Reshaping a minibinder against a Clostridiaceae arylesterase

The surface this binder covers on a Clostridiaceae arylesterase is a patchwork of helices and loops, where a phenylalanine, a methionine and tyrosines lie among charged and polar side chains. An 86-residue minibinder meets it with its first and second helices. All structures here are computed, and every effect on binding comes from a calculation on the interface rather than an experiment.

Target sequence: MKIVCIGDSITFGYGVQSNENWINILNDKLNITFINRGLNGDTSSGMLFRSYEDIIKLKPNGVIIMGGTNDFLMNYAYNKTLENITYISKEVMNYNIKVYIGIQPPTYPEVAKTFWDPYVNYEEVNIKIHNYRKNIIQFCKNKGIKFFDFFTLFNEHKNEWDSLYVDGIHPSAKGHKLISEEIIFSRL

Starting binder, the initial working design: MKKKITPKELGFHLGKFYIMFSLQLSMILRVAKSPKHRNRGLDLLKDDLQEVFSSLFDSKEFTEEQTEIAVEFERALNEIADKYRS

The predicted pose of the binder on its target:
């Protein structure tokens, strides 16, 4: 069984060692092959453009799609991100590939503001992720698509955010472990 | 109600937009299978550039000079991308 993971730096595993990213944790713990197609800095538009080459051409049994954080960091409206992710999902389903949606963790605004771009309003980024989450969950329910809600997961662990992030945007090794455990618990 | 944009903030946003442009252009050129496929990718990139510049103009007050710099910067990025069209 082969599952492609398409996304941005959170999927790529920026800021952690190869054996610490959530995809390689899954490869170690499950008898399933997970293929990392994360791309640092990518947007939902970029994911849409490469979706045939990085998903469909590989002929996987399934795909985990998680994107939009960079869209919101660039101040895109959440509806454009929603359109792109739902379009990818529907196209992939036409090739009999099972779709899973990952909903990205929030930013940690106090840390991200200091480490990254001070002119981004990270609270507003989190509002956009929240609005995207509400709409993408409805899409998932309407299409019978399983989703993993890392946004809610990380918010439920808010008192641990100092250990769950490396820089306020990217999960730490502990953050990646938490992501992998949610996927394992939910069963593909 | 908009706050005035400072030269420092404008420079930071333009730098960020250039990084996004550069990463997406490189990916489009690597992934594209045909001139038609490449042109579609370049169209998406142009739309993304328009989105980020429009959002910035809507969120901050610019002087005429700052507006000219930002408009010409966007135009230059689009001209660079257009050189890859067929």
């Amino acid at each position: 069984m082969k599952i492609v993971c398409i996304g941005d730096s959170i999927t790529f595993g920026y800021g952690v060692q190869s054996n610490e990213n959530w995809i390689n944790i899954l490869n170690d713990k499950l008898n399933i092959t997970f293929i990392n197609r994360g791309l640092n800095g990518d947007t939902s538009s970029g994911m849409l453009f490469r979706s045939y080459e990085d998903i469909i051409k590989l002929k996987p049994n399934g795909v985990i799609i998680m994107g939009g954080t960079n869209d919101f960091l660039m101040n895109y409206a959440y509806n454009k991100t929603l359109e792109n992710i739902t379009y990818i999902s529907k196209e992939v389903m036409n090739y009999n590939i099972k779709v899973y949606i990952g909903i990205q963790p929030p930013t940690y605004p106090e840390v991200a503001k200091t480490f990254w771009d001070p002119y981004v309003n990270y609270e507003e980024v989190n509002i956009k992720i929240h609005n995207y989450r509400k709409n993408i969950i409805q899409f998932c329910k309407n299409k019978g698509i399983k989703f993993f809600d890392f946004f809610t997961l990380f918010n439920e662990h808010k008192n641990e955010w100092d250990s769950l992030y490396v820089d306020g945007i990217h999960p730490s090794a502990k953050g990646h472990k938490l992501i992998s455990e949610e996927i394992i618990f939910s069963r593909l | 109600m908009k706050k005035k944009i400072t030269p420092k903030e404008l420079g930071f946003h333009l730098g960020k937009f250039y990084i996004m442009f550069s990463l997406q252009l490189s990916m489009i050129l690597r992934v594209a299978k045909s001139p038609k496929h490449r042109n579609r990718g370049l169209d998406l990139l142009k739309d993304d550039l328009q989105e980020v510049f429009s959002s910035l103009f809507d969120s901050k007050e610019f002087t005429e000079e700052q507006t000219e710099i930002a408009v010409e910067f966007e135009r230059a990025l689009n001209e660079i991308a257009d050189k890859y069209r067929s």

The first mutant puts lysine in place of Glu9, a first-helix residue resting on the target's Tyr119. The modelled interface deteriorates sharply. Lysine still lies against that tyrosine, so the local contacts do not explain the loss, though the reversed charge may matter.

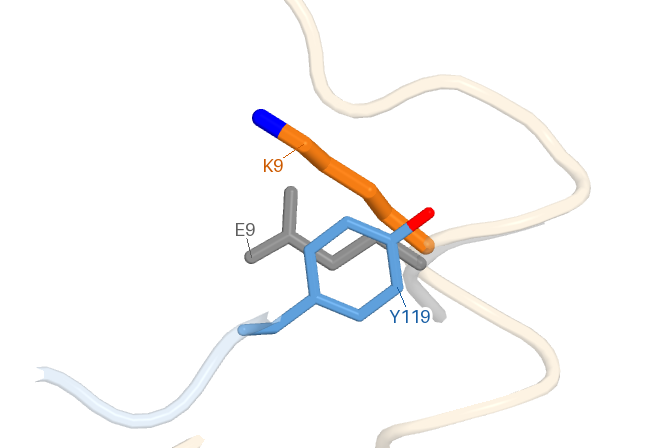
Lysine (orange) in place of the binder's Glu9 (gray), with the target's Tyr119 in blue. The close-ups each come from a single predicted structure, whose polar contacts are dashed; the description keeps to bonds found in a majority of the models.

Next come arginine in place of Phe17, isoleucine in place of Arg30 and phenylalanine in place of Asp48. In the first helix, Phe17 touches target Met74 and Arg30 grazes target Leu39. In the second, Asp48 hydrogen-bonds to the target's Ser45, leans on its Tyr76 and forms a salt bridge with its Lys80. The combination is predicted to impair binding severely. No reliable placement of the binder emerges, so the damage cannot be traced to one edit.

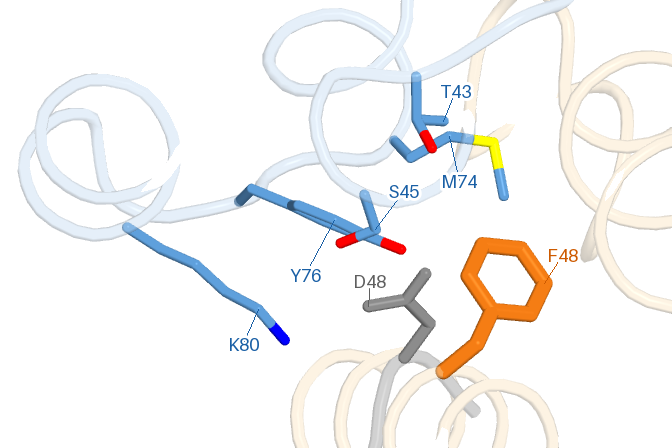
Phenylalanine in place of Asp48, overlaid on the earlier pose near target Ser45, Tyr76 and Lys80.

Arginine in place of Lys16 alters a first-helix residue that touches target Met74 and pairs with target Asp117. The modelled interface improves, and this becomes the working design. Arginine keeps both partners and also reaches target Val120, while the binder's Lys8 settles against target Tyr119. Its longer side chain and flat guanidinium group probably add packing without sacrificing the salt bridge.

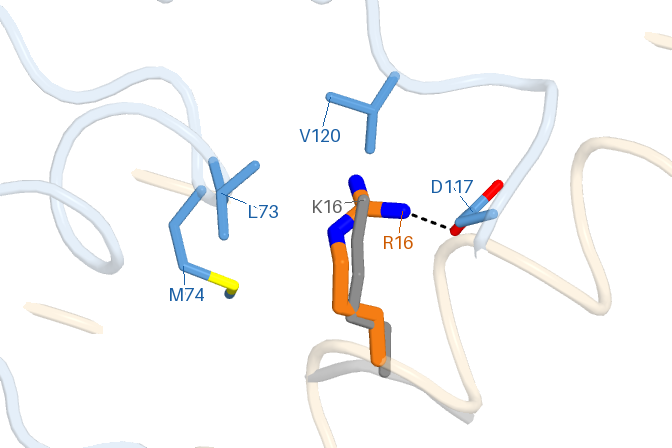
Arginine in place of Lys16, with target Leu73, Met74, Asp117 and Val120.

Glutamine in place of Arg16, the new partner of target Asp117, comes with glutamate in place of Arg30, near target Leu39. The pair is predicted to destabilize the complex. Glutamine retains target Met74 but loses Val120 and the salt bridge, and the glutamate finds no lasting partner. Losing the charge at position 16 is a plausible cause, though it is not isolated here.

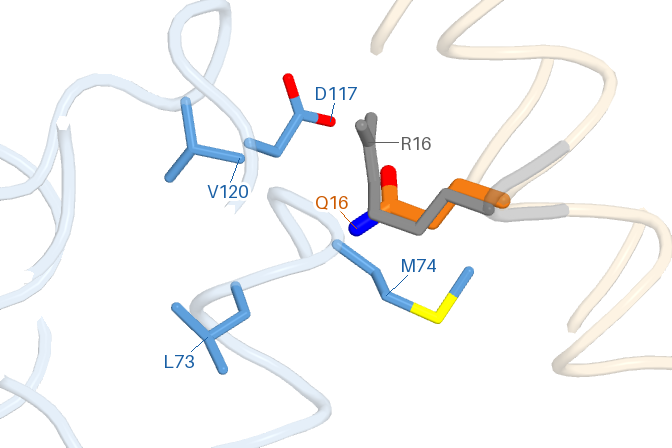
Glutamine in place of Arg16, with target Met74, Asp117 and Val120.

Methionine in place of Arg16 changes only the side chain lying against target Met74, Asp117 and Val120. This is predicted to impair binding, so arginine stays. Methionine merely brushes the first two, suggesting that a long, flexible side chain is not enough without a charge to draw it toward the aspartate.

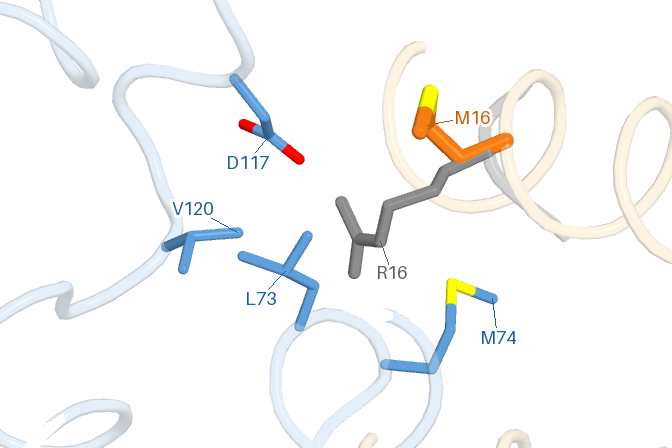
Methionine in place of Arg16, with target Met74, Asp117 and Val120.

In the second helix, lysine in place of His37 joins serine in place of Asp48. The histidine rests on target Phe49, and the aspartate engages target Tyr76 and Lys80. The modelled interface deteriorates. The new lysine still meets the phenylalanine, but serine hardly reaches the tyrosine and makes no salt bridge. The binder's Glu51 also loses its pairing with target Lys80. That makes serine the likelier culprit, without clearing the other edit.

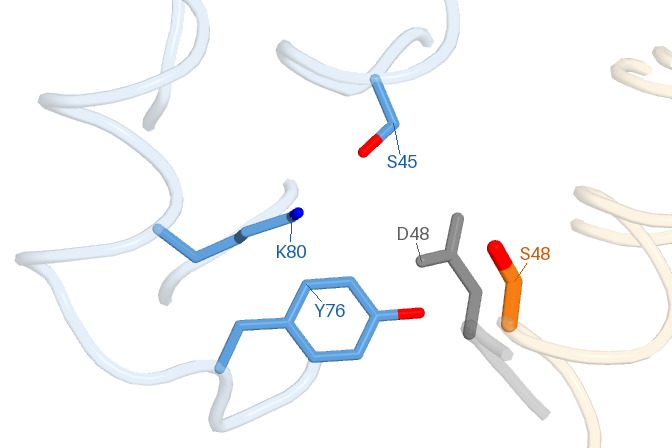
Serine in place of Asp48, with target Ser45, Tyr76 and Lys80.

Valine in place of Asp48 is a lone edit at that same site beside target Tyr76 and Lys80. It is predicted to destabilize the complex greatly. Valine touches the tyrosine but cannot pair with the lysine, and the binder's Arg16 and Phe17 both lose contact with target Met74. The aspartate may therefore help seat both helices. Valine's branched side chain is also generally a poor fit for a helix.

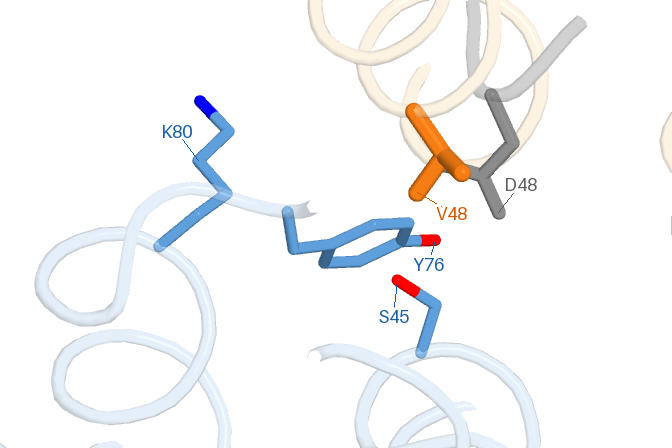
Valine in place of Asp48, with target Ser45, Tyr76 and Lys80.

Another mutant carries leucine in place of Glu9, arginine in place of Ala32 and isoleucine in place of Asp48. Glu9 lies on target Tyr119, the loop residue Ala32 skims target Phe49, and Asp48 meets target Tyr76 and Lys80. Predicted binding is badly impaired. The model settles on no convincing arrangement, leaving no new contacts to read. The result echoes earlier losses at binder positions 9 and 48, but the blame cannot be divided.

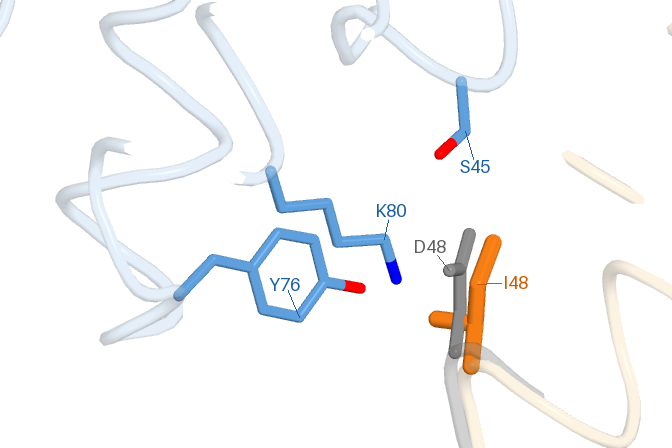
Isoleucine in place of Asp48, overlaid on the earlier pose near target Ser45, Tyr76 and Lys80.

Glutamine in place of Arg16 returns, now with valine in place of Ile28 and serine in place of Arg30. These first-helix residues respectively pair with target Asp117, rest on target Phe49 and graze target Leu39. The modelled interface deteriorates. Valine preserves the phenylalanine contact, serine has no consistent partner, and glutamine only skims target Met74 and Asp117. The missing arginine at position 16 again seems the simplest explanation.

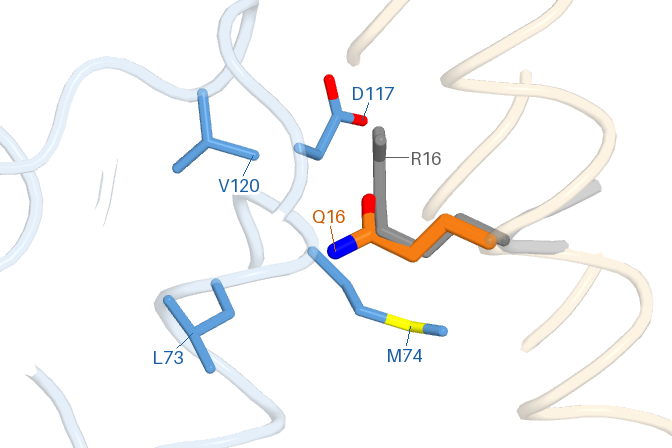
Glutamine in place of Arg16, beside target Leu73, Met74, Asp117 and Val120.

Glutamate in place of Lys8 arrives with alanine in place of Val52 and arginine in place of Phe57. Lys8, in the first helix, touches target Tyr119. In the second, Val52 sits against target Met74 and Tyr76, while Phe57 has no regular contact with the target. Together they are predicted to stabilize the complex, and all three edits enter the working design.

Glu8 adds a hydrogen bond to target Tyr119, and Arg57 stays clear of the target. Alanine gives up most of valine's packing, but the binder's Asp48 gains a backbone hydrogen bond with target Tyr76, and its Ser55 now bonds to the backbone of target Asn75. A smaller side chain may let the helix settle closer, or the glutamate may supply the gain.

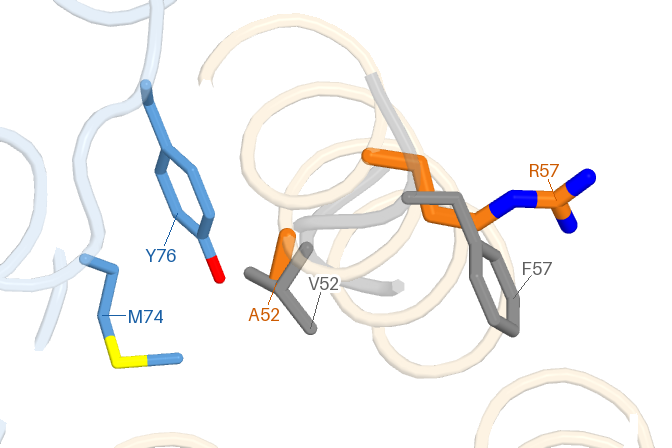
Alanine in place of Val52 and arginine in place of Phe57, with target Met74 and Tyr76.

Asparagine in place of Asp47 removes a charge from a second-helix residue at the fringe of target Lys80. The modelled interface is essentially unchanged, and the edit is not kept. Asparagine makes the same glancing contact, so this charge appears to matter much less than its neighbour's at position 48.

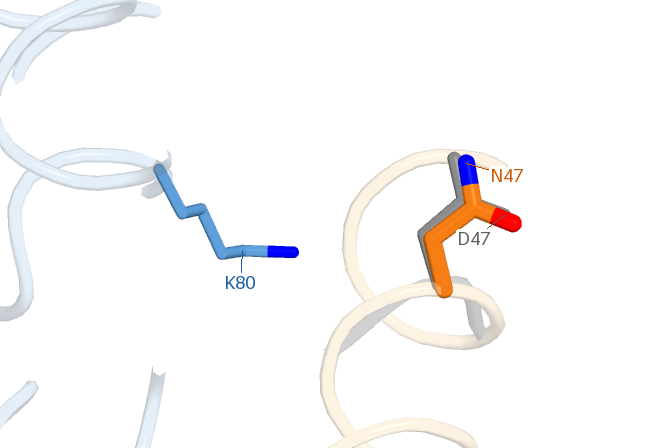
Asparagine in place of Asp47, with target Lys80.

The next mutant has methionine in place of Phe12, aspartate in place of Leu23 and phenylalanine in place of Asp47. Phe12, in the first helix, spreads across target Asp117, Pro118 and Tyr119. Leu23 lightly meets target Asn40 and Gly41, as Asp47 does target Lys80. The set is predicted to impair binding. Methionine loses the proline, the aspartate finds no stable contact, and the new phenylalanine remains peripheral. A flat ring at position 12 may cover this loop better, although the other edits could contribute.

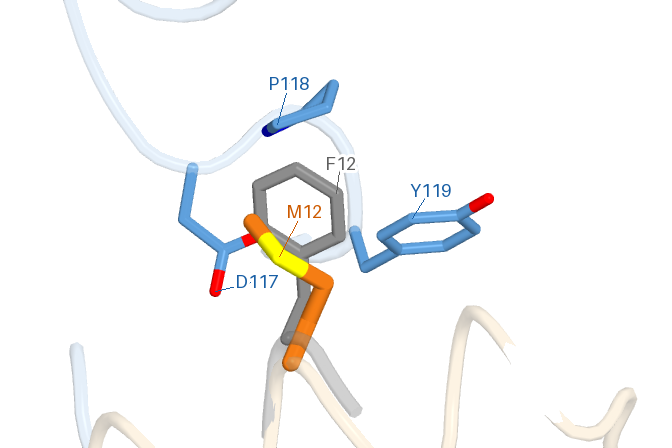
Methionine in place of Phe12, with target Asp117, Pro118 and Tyr119.

Lysine in place of Arg16 and valine in place of Ala52 restore two starting residues. Arg16 by now hydrogen-bonds to the backbone of target Leu73 alongside its earlier contacts, while Ala52 just reaches target Met74 and Tyr76. The modelled interface deteriorates. Lysine keeps the salt bridge but loses target Leu73 and Val120. Valine recovers its packing, yet the backbone bond between binder Asp48 and target Tyr76 disappears. This fits arginine offering more than charge, while leaving alanine's own value unresolved.

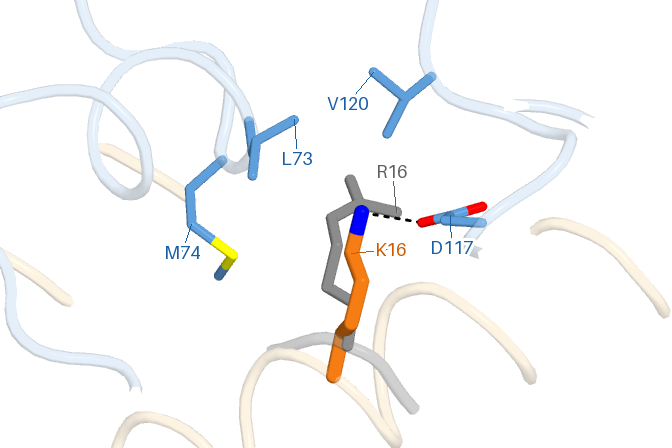
Lysine in place of Arg16, with target Leu73, Met74, Asp117 and Val120.

Phenylalanine in place of Arg40 and asparagine in place of Ser55 both fall in the second helix. Arg40 has no persistent target partner, and Ser55 touches target Asn75 and bonds to its backbone. The edits are predicted to improve binding and are carried forward. Phe40 nestles against target Leu48 and Phe49, and Asn55 maintains the backbone bond. Covering more of that hydrophobic patch is an appealing explanation, though neither edit is tested alone.

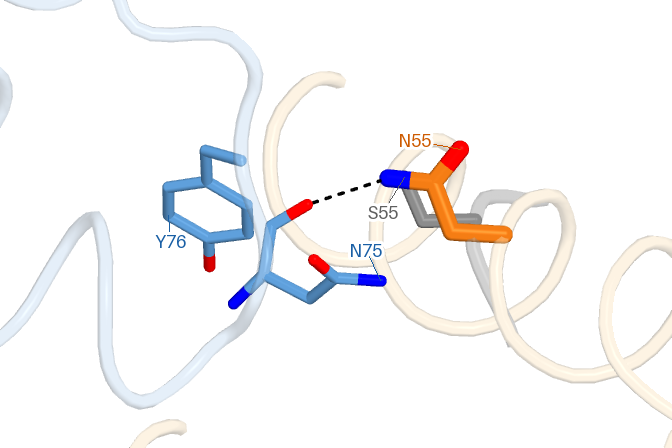
Asparagine in place of Ser55, with target Asn75 and Tyr76.

Alanine in place of Arg16 accompanies serine in place of Arg30. The former arginine engages target Leu73, Met74, Asp117 and Val120, and the latter brushes target Leu39. This mutant is predicted to destabilize the complex and is set aside. Alanine makes only faint contact with target Met74 and Asp117, and serine holds on to nothing. The lost salt bridge, hydrogen bond and packing at position 16 probably account for most of the decline.

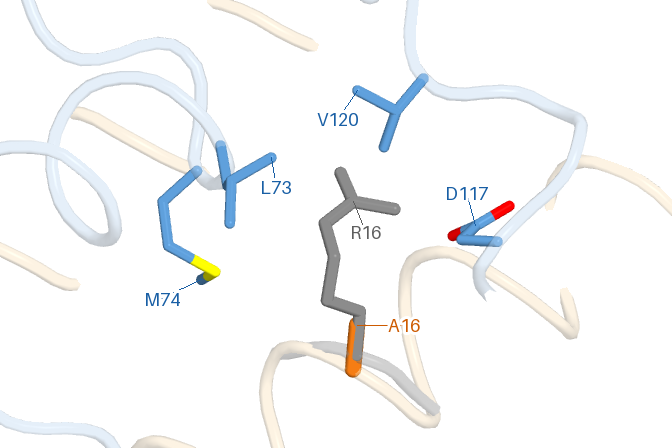
Alanine in place of Arg16, with target Leu73, Met74, Asp117 and Val120.

The best design overall carries Glu8, Arg16, Phe40, Ala52, Asn55 and Arg57. Its interface is modelled with confidence and is greatly improved over the start.

Final sequence: MKKKITPEELGFHLGRFYIMFSLQLSMILRVAKSPKHRNFGLDLLKDDLQEAFSNLRDSKEFTEEQTEIAVEFERALNEIADKYRS

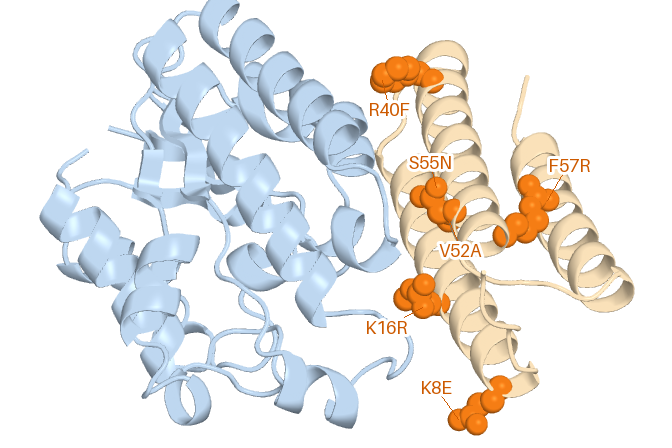
The final complex, with the target pale blue, the binder pale orange and side chains that differ from the start as orange spheres.

The predictions favor a binder with two charged anchors. At binder position 16 they prefer arginine, which pairs with target Asp117 while reaching the target's Leu73, Met74 and Val120. At position 48 they favor keeping aspartate against target Ser45, Tyr76 and Lys80, with the binder's Glu51 sharing that lysine.

Around these anchors, the favored design covers the target's hydrophobic patches. Binder Phe12 lies on target Pro118 and Tyr119, binder Phe17 and Met20 on target Met74, and binder Met27, Ile28, Val31, Phe40 and Leu44 around target Phe49. Glutamate at binder position 8, phenylalanine at 40, alanine at 52 and asparagine at 55 are supported only as parts of combinations. The predictions argue against lysine at position 9, a shorter or uncharged side chain at 16 and, especially, a hydrophobic replacement for the aspartate at 48.